Biochemist: How does a small protein cover a greasy, largely helical surface while accommodating the charged side chains scattered around it? That is the problem posed by our target, the co-chaperone DjlA N-terminal domain-containing protein from Thalassospira.

The target sequence: MSLWNRIKDFATEARATVVTDYKKFANRDFMIANAAAAALVACADGTVSPEEKTAIIRRMETSDELKVFKASEIIGHFNEYVQKITDDNIFGRLQVLEQVGKIAGNEQQCMALVRFVIILGTADGNFDDNEKKAVKDMCVQMKIDPSLFDL

The starting minibinder: SEERRREREEEEEIEEMFREVVKIMRWFGLVFGFITYARGIIDIMREHPYDDPRYRRFARMLIRYLLREARRRGYGDSEVYRELEDLLRELSQ

Predicted structure:
Amino acid sequence: MSLWNRIKDFATEARATVVTDYKKFANRDFMIANAAAAALVACADGTVSPEEKTAIIRRMETSDELKVFKASEIIGHFNEYVQKITDDNIFGRLQVLEQVGKIAGNEQQCMALVRFVIILGTADGNFDDNEKKAVKDMCVQMKIDPSLFDL
Amino acid sequence: SEERRREREEEEEIEEMFREVVKIMRWFGLVFGFITYARGIIDIMREHPYDDPRYRRFARMLIRYLLREARRRGYGDSEVYRELEDLLRELSQ
């Protein structure tokens, strides 16, 4: 096998470990944190269009990582959190960040969540500065050093 | 000559694979961080057989890229950086 194919396979296998971590560390607090994180990325500039929101929900529904959760529950929380952020970009956003912070202390859940949120945010080939800042804010909330990632 | 033509074609293949791998690694660094993917790359390179000189050349190119990225990111004093330097020396002999 070529050296460059071995490196490509490594990246594929590393991606698959995020799915395994979701299966291994899933619980209700983790589900809620994932819904909150998705909303923070979706609303990274303070708003989300109905079209963008629909696209994100479809990506969440087709995501292997989130299959450990009941789709209606995680999407319900996501919709609630999007509403909170768009109703109040300051206090609503802080309330949603606090939900992500509830898994602080579980390093394995926090690392898996950060990796998945980056995967979700890069799905269309773009990951802008607002989305990167949203992820950095989540890292701070979870007490994860954001410099561990190339944000 | 036929030899020079073959060498040029090999170089073009290696450069194409390098660009593809760098694209994958940039995504990997964003998702997993530089230290994590560099350690994985080091392990792969240490276990790979280098019977084909194309793989040694590719590995040297990739290590030089990783060393530049490590310096840019402030990892010049890291264990990963020292291991990359050691590998480059080994593969340049």

Structural biologist: The site includes the target's hydrophobic L3, W4, I7, F10, I118 and I119, alongside its charged R6, K8, R115 and D150. Every structure and binding effect here is computed from a prediction of the interface, not measured.

Biochemist: Call the best design at any point the parent. What does L30A/Y55K do to the starting binder?

Structural biologist: The modelled interaction is essentially unchanged, so the parent stays. In binder helix 1, L30 rests against target F127, whereas alanine only grazes target I118 and F149. In helix 3, Y55 covers target S2, L3 and W4, while lysine finds no lasting partner. The contacts don't explain why these losses cost so little.

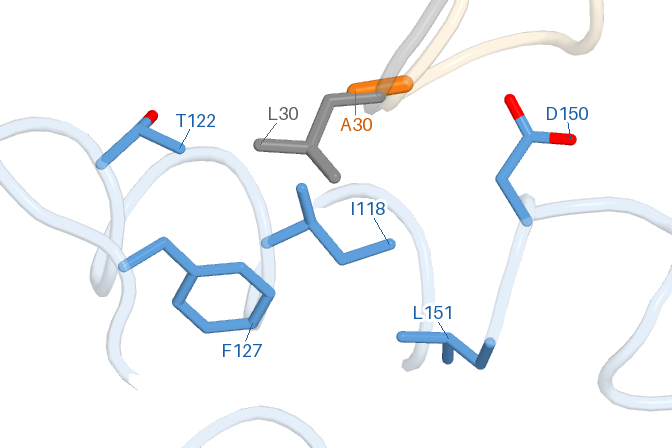
L30A near target I118, F127 and L151, with the old side chain gray, the new one orange and target residues blue. Only one of the repeated predictions is pictured each time, with dashes for its possible hydrogen bonds; only those that persist from model to model count as bonds in the text.

Biochemist: What about F32M/Y50W?

Structural biologist: That variant is predicted to bind far more weakly and is dropped. The parent's F32, in helix 1, lies against target A14, V18 and R115, while its loop residue Y50 just brushes target L3. The variant cannot be placed reliably on the target. Losing the phenyl ring may be responsible, but so may the bulkier loop residue.

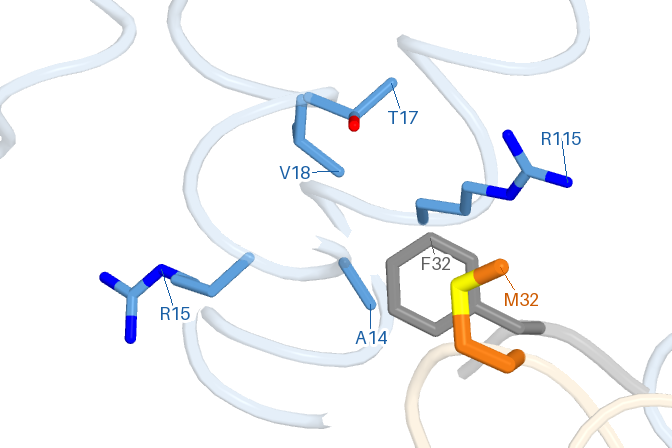
F32M with target A14, V18 and R115.

Biochemist: And V21I/F28Y, both in helix 1?

Structural biologist: It underperforms in silico, so neither substitution is kept. Binder position 21 trades target W4 for K8 while retaining target I7. The binder's F28 sits against target F10, A11 and A14, but tyrosine instead hydrogen-bonds to target R15. Its hydroxyl may draw the ring away from that nonpolar patch, though the isoleucine could also contribute.

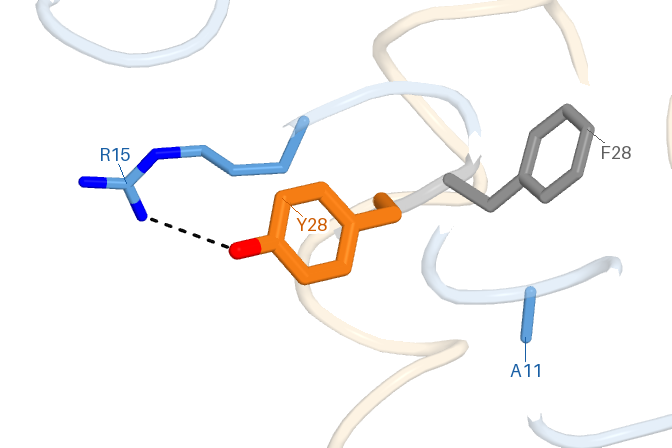
F28Y with target A11 and R15, the old binder superimposed on the new pose.

Biochemist: How does E10I/V31M fare?

Structural biologist: The modelled interaction gets stronger, and this becomes the parent. Both sites are in binder helix 1, where position 10 has no persistent target contact either way. M31 keeps valine's contacts with target R115, I118 and I119 and adds a backbone hydrogen bond to that arginine, although binder F32 loses target V18. The longer, flexible methionine is the likelier contributor, but its effect isn't isolated.

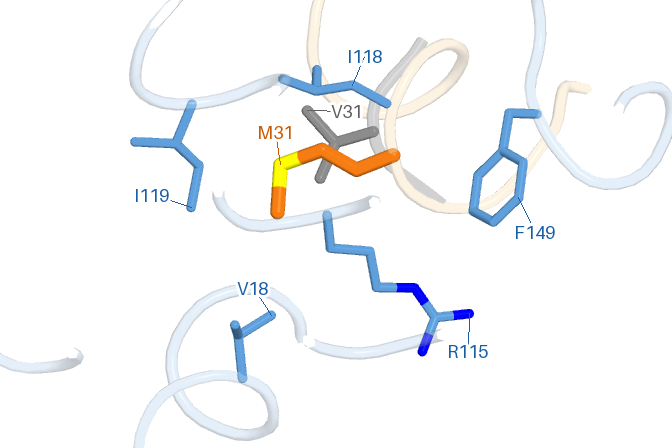
V31M with target R115, I118 and I119.

Biochemist: What happens with E20I/F28L/G33M?

Structural biologist: It is predicted to destabilize the complex greatly and is discarded. In the parent, E20 touches target W4, F28 meets target F10, A11 and A14, and the loop residue G33 skims target L148, F149 and D150. No dependable arrangement emerges for the variant. Methionine might crowd a loop that glycine lets bend, but the three effects can't be separated.

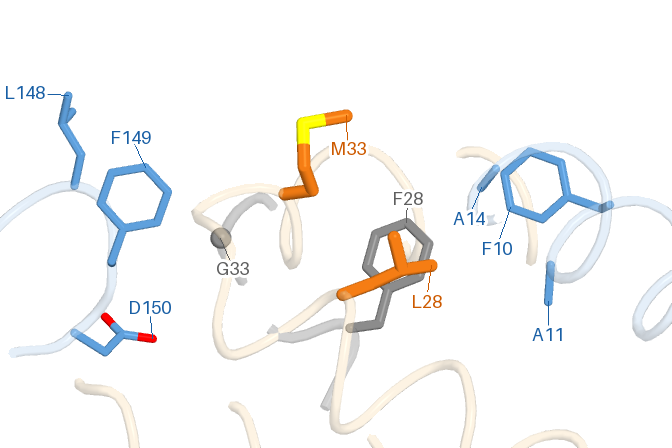
F28L and G33M with target F10, A11, A14, L148, F149 and D150.

Biochemist: I44V/E47D shortens two side chains in helix 2. What follows?

Structural biologist: A much weaker binder is expected, so the parent stands. The binder's I44 spans target R6, I7 and F10, whereas valine retains only the arginine. Binder position 47 goes from a glancing contact with target R6 to a backbone hydrogen bond. That bond apparently cannot make up for the lost hydrophobic packing.

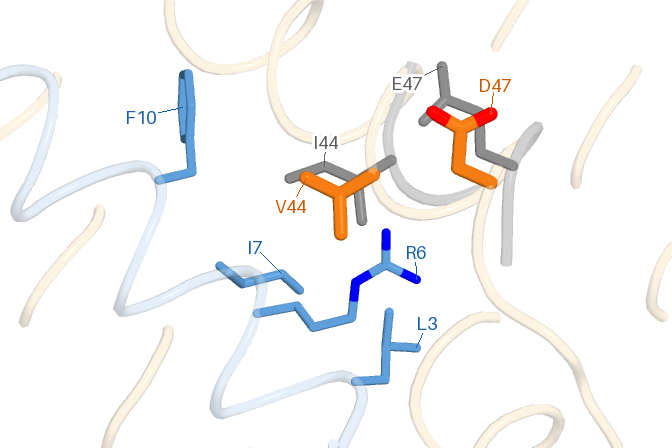
I44V and E47D with target L3, R6, I7 and F10.

Biochemist: What is the prediction for F34L/F58D?

Structural biologist: The modelled interaction gets far weaker, and the pair is set aside. The parent's F34, in helix 2, hardly reaches target D150, but its F58, in helix 3, presses against target L3 and I7. The variant has no trustworthy bound geometry. Aspartate is the likelier problem, since burying a carboxylate beside hydrocarbon strips away its water without offering a polar partner.

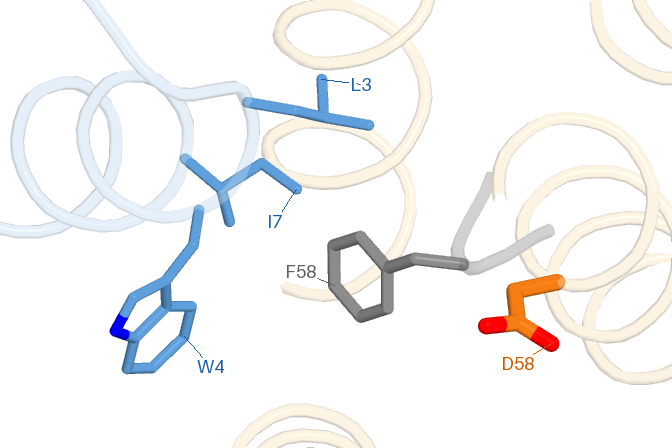
F58D with target L3, W4 and I7, the variant superimposed on the parent's pose.

Biochemist: And I24M/L30V/H48K?

Structural biologist: This one is predicted to bind more weakly and isn't retained. In binder helix 1, M24 keeps target W4 and adds K8 and A11, but V30 keeps only target I118, giving up F127 and L151. The binder's loop residue H48 lies against target S2 and L3, which lysine abandons. The backbone hydrogen bond between binder G29 and target D150 also disappears, so the losses plausibly outweigh the gains.

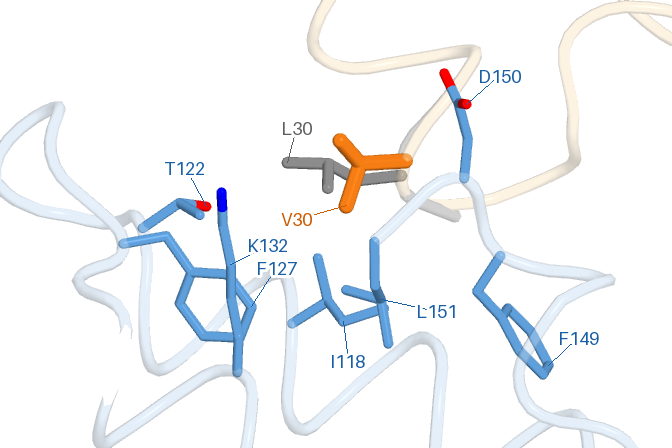
L30V with target I118, F127 and L151.

Biochemist: What does Y55K do when paired with F32L?

Structural biologist: The pair underperforms badly in silico and is dropped. The binder shifts, and its position 32 leaves target A14 and R115 for Y22 and F25. Binder position 55 keeps target L3 but loses S2. Because Y55K is tolerated alongside L30A, suspicion falls on losing the F32 ring, which also fits F32M/Y50W. The parents differ, however, so this remains an inference.

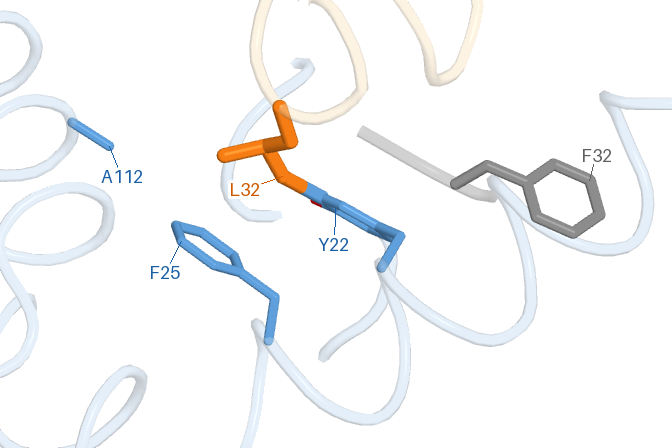
F32L with target Y22, F25 and A112, the old binder superimposed on the new pose.

Biochemist: How about M17E/G29A, in helix 1?

Structural biologist: It is predicted to stabilize the complex and becomes the parent. Binder E17 preserves methionine's contact with target W4 and adds a salt bridge to target K8, as does the binder's E20. Alanine at 29 keeps the backbone hydrogen bond to target D150 and now also nestles against that residue. Charge pairing and alanine's preference for helices could both help.

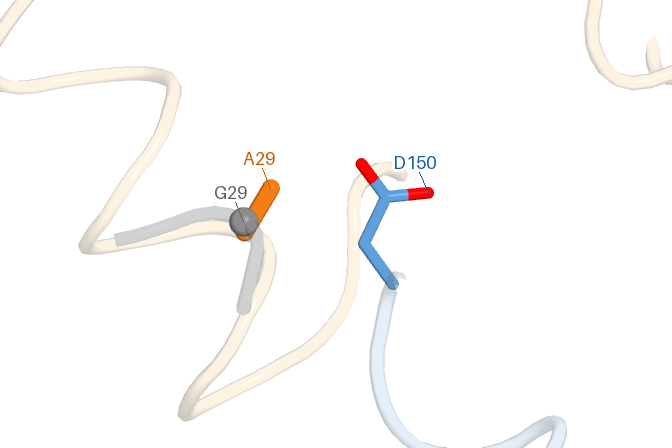
G29A with target D150.

Biochemist: What comes of R8A/E20K/Y37A?

Structural biologist: This variant outperforms the parent in silico, and all three substitutions carry forward. Binder position 8, in helix 1, has no steady partner before or after, and position 37, in helix 2, remains marginal. E20K replaces a salt bridge to target K8 with a nearby like charge, normally a penalty. Binder W27 gains packing and a hydrogen bond with target T122, but the contacts don't clearly explain the result.

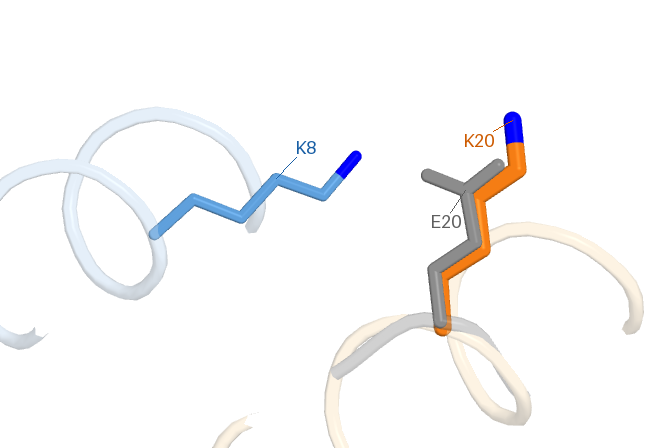
E20K with target K8.

Biochemist: And W27V/F28L?

Structural biologist: Tighter binding is predicted, making this the parent. Both helix 1 side chains shrink. V27 still touches target T122 but loses the hydrogen bond, along with target R15 and I119. L28 holds target F10 and A11 while releasing A14. Elsewhere, binder M45 and Y50 gain target L3, and binder F58 regains target I7, so smaller residues may let the rest settle closer. Leucine's acceptance here suggests that the trouble with E20I/F28L/G33M lies in its other substitutions or their context.

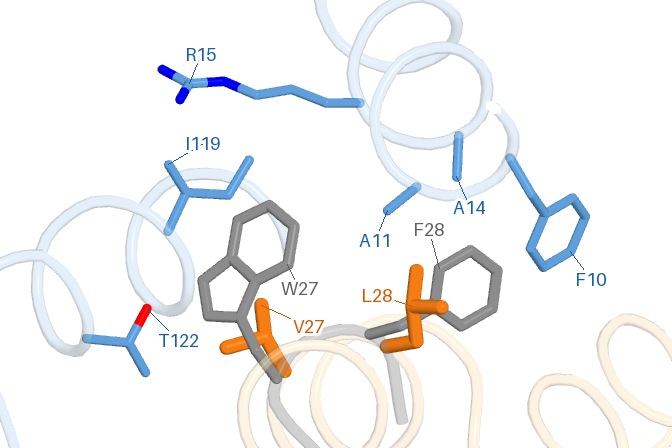
W27V and F28L with target F10, A11, A14, R15, I119 and T122.

Biochemist: Where does E17L/F34H/H48L lead?

Structural biologist: To a far weaker modelled interaction, so the parent is unchanged. Binder L17 touches target L3 and W4 but cannot form the salt bridge to target K8. Binder L48 keeps target L3 while losing target S2 and the hydrogen bond to target R6. Position 34 still only grazes target D150. Removing polar partners for the target's basic residues is a plausible cause.

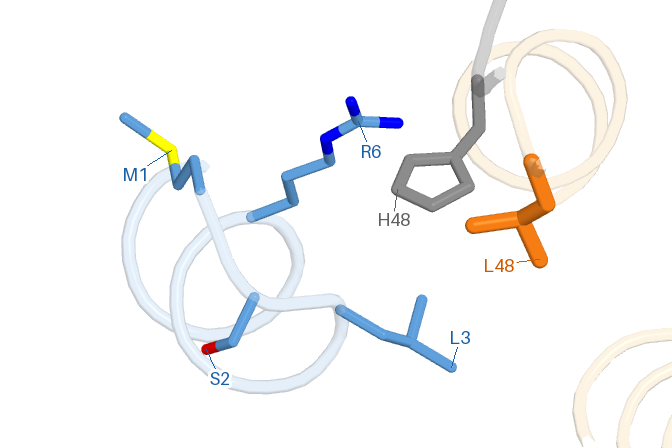
H48L with target M1, S2, L3 and R6.

Biochemist: What about L30M/R54M?

Structural biologist: It is expected to be a weaker binder and is not kept. Binder M30 meets the same target residues as leucine: I118, F127 and L151. In helix 3, position 54 loses a faint contact with target W4, and F58 loses target I7. These small changes offer no firm explanation.

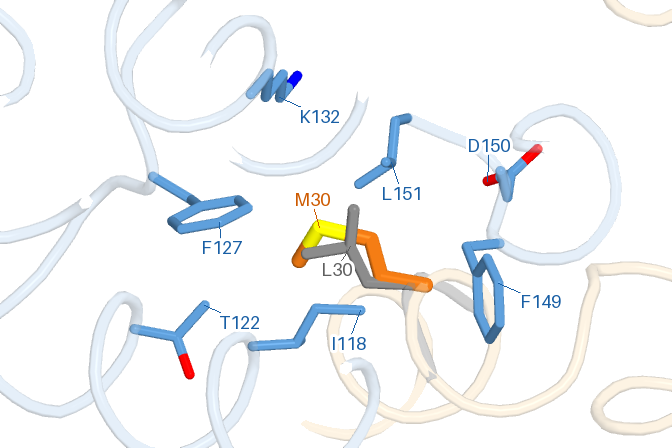
L30M with target I118, F127 and L151.

Biochemist: How does M45L/A59G compare?

Structural biologist: Predicted binding is about the same, and the parent remains. Leucine at 45, in helix 2, preserves methionine's contact with target L3, which position 59 in helix 3 only brushes either way. Binder I14 gains target W4 while binder Y50 loses target L3, perhaps an even trade.

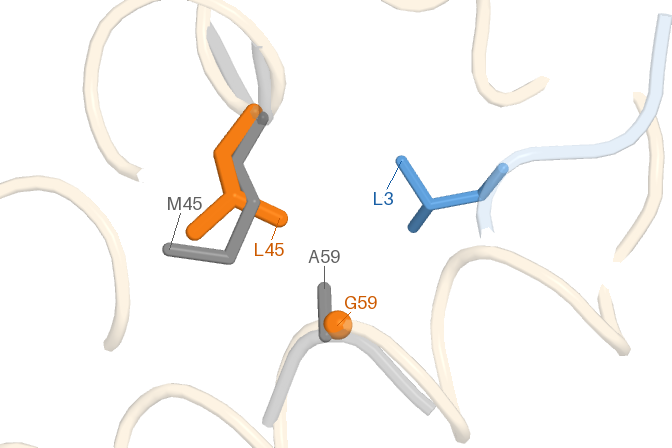
M45L and A59G with target L3.

Biochemist: And I14A/V21A, in helix 1?

Structural biologist: That pair is predicted to destabilize the complex severely and is discarded. Binder position 14 loses its light touch on target W4, while position 21 keeps that tryptophan but no longer reaches target I7. The salt bridge from binder E17 to target K8 goes too, as does binder Y55's contact with target W4. The larger side chains may brace this part of the interface.

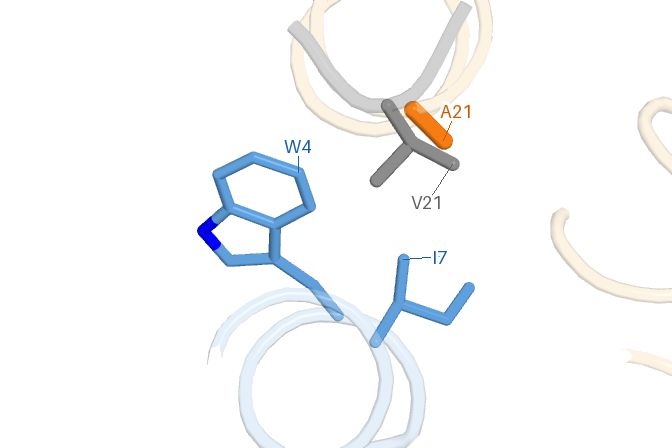
V21A with target W4 and I7.

Biochemist: Which design comes out best overall?

Structural biologist: The one combining E10I/V31M, M17E/G29A, R8A/E20K/Y37A and W27V/F28L. It is predicted to bind far more tightly than the starting design, with a confidently modelled interface.

Its sequence: SEERRREAEIEEEIEEEFRKVVKIMRVLALMFGFITAARGIIDIMREHPYDDPRYRRFARMLIRYLLREARRRGYGDSEVYRELEDLLRELSQ

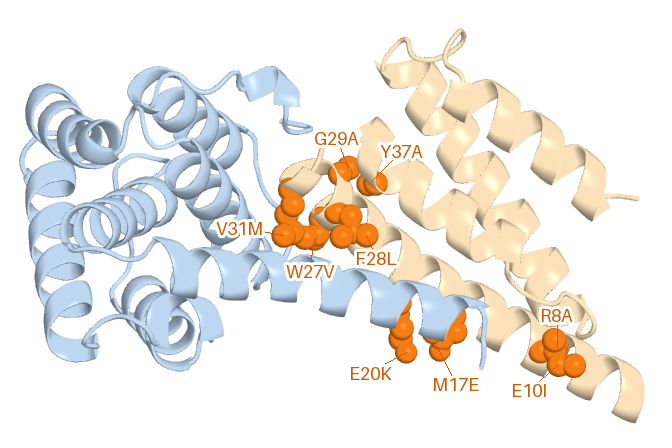
The whole final complex, with the target pale blue, the binder pale orange and side chains that differ from the start as orange spheres.

Biochemist: So what does this target want from a binder?

Structural biologist: The predictions favor hydrophobic cover for target L3, W4, I7 and F10, supplied by binder V21, L28, I41, I44 and F58. Around target R115, I118 and I119, they favor methionine at binder position 31, flanked by phenylalanine at 32 and leucine at 30, although alanine at 30 is tolerated in the starting background. Modest aliphatic side chains suffice at 27 and 28.

They also favor polar partners for the site's charges: binder E17 for target K8, binder H48 for target R6, and binder R73 and the A29 backbone for target D150.

Since the substitutions come in groups, each assignment is tentative. Still, the predictions argue against shortening binder V21 or I44, replacing the F32 ring, putting a charge at 58, or trading the polar contacts at 17 and 48 for plain hydrocarbon.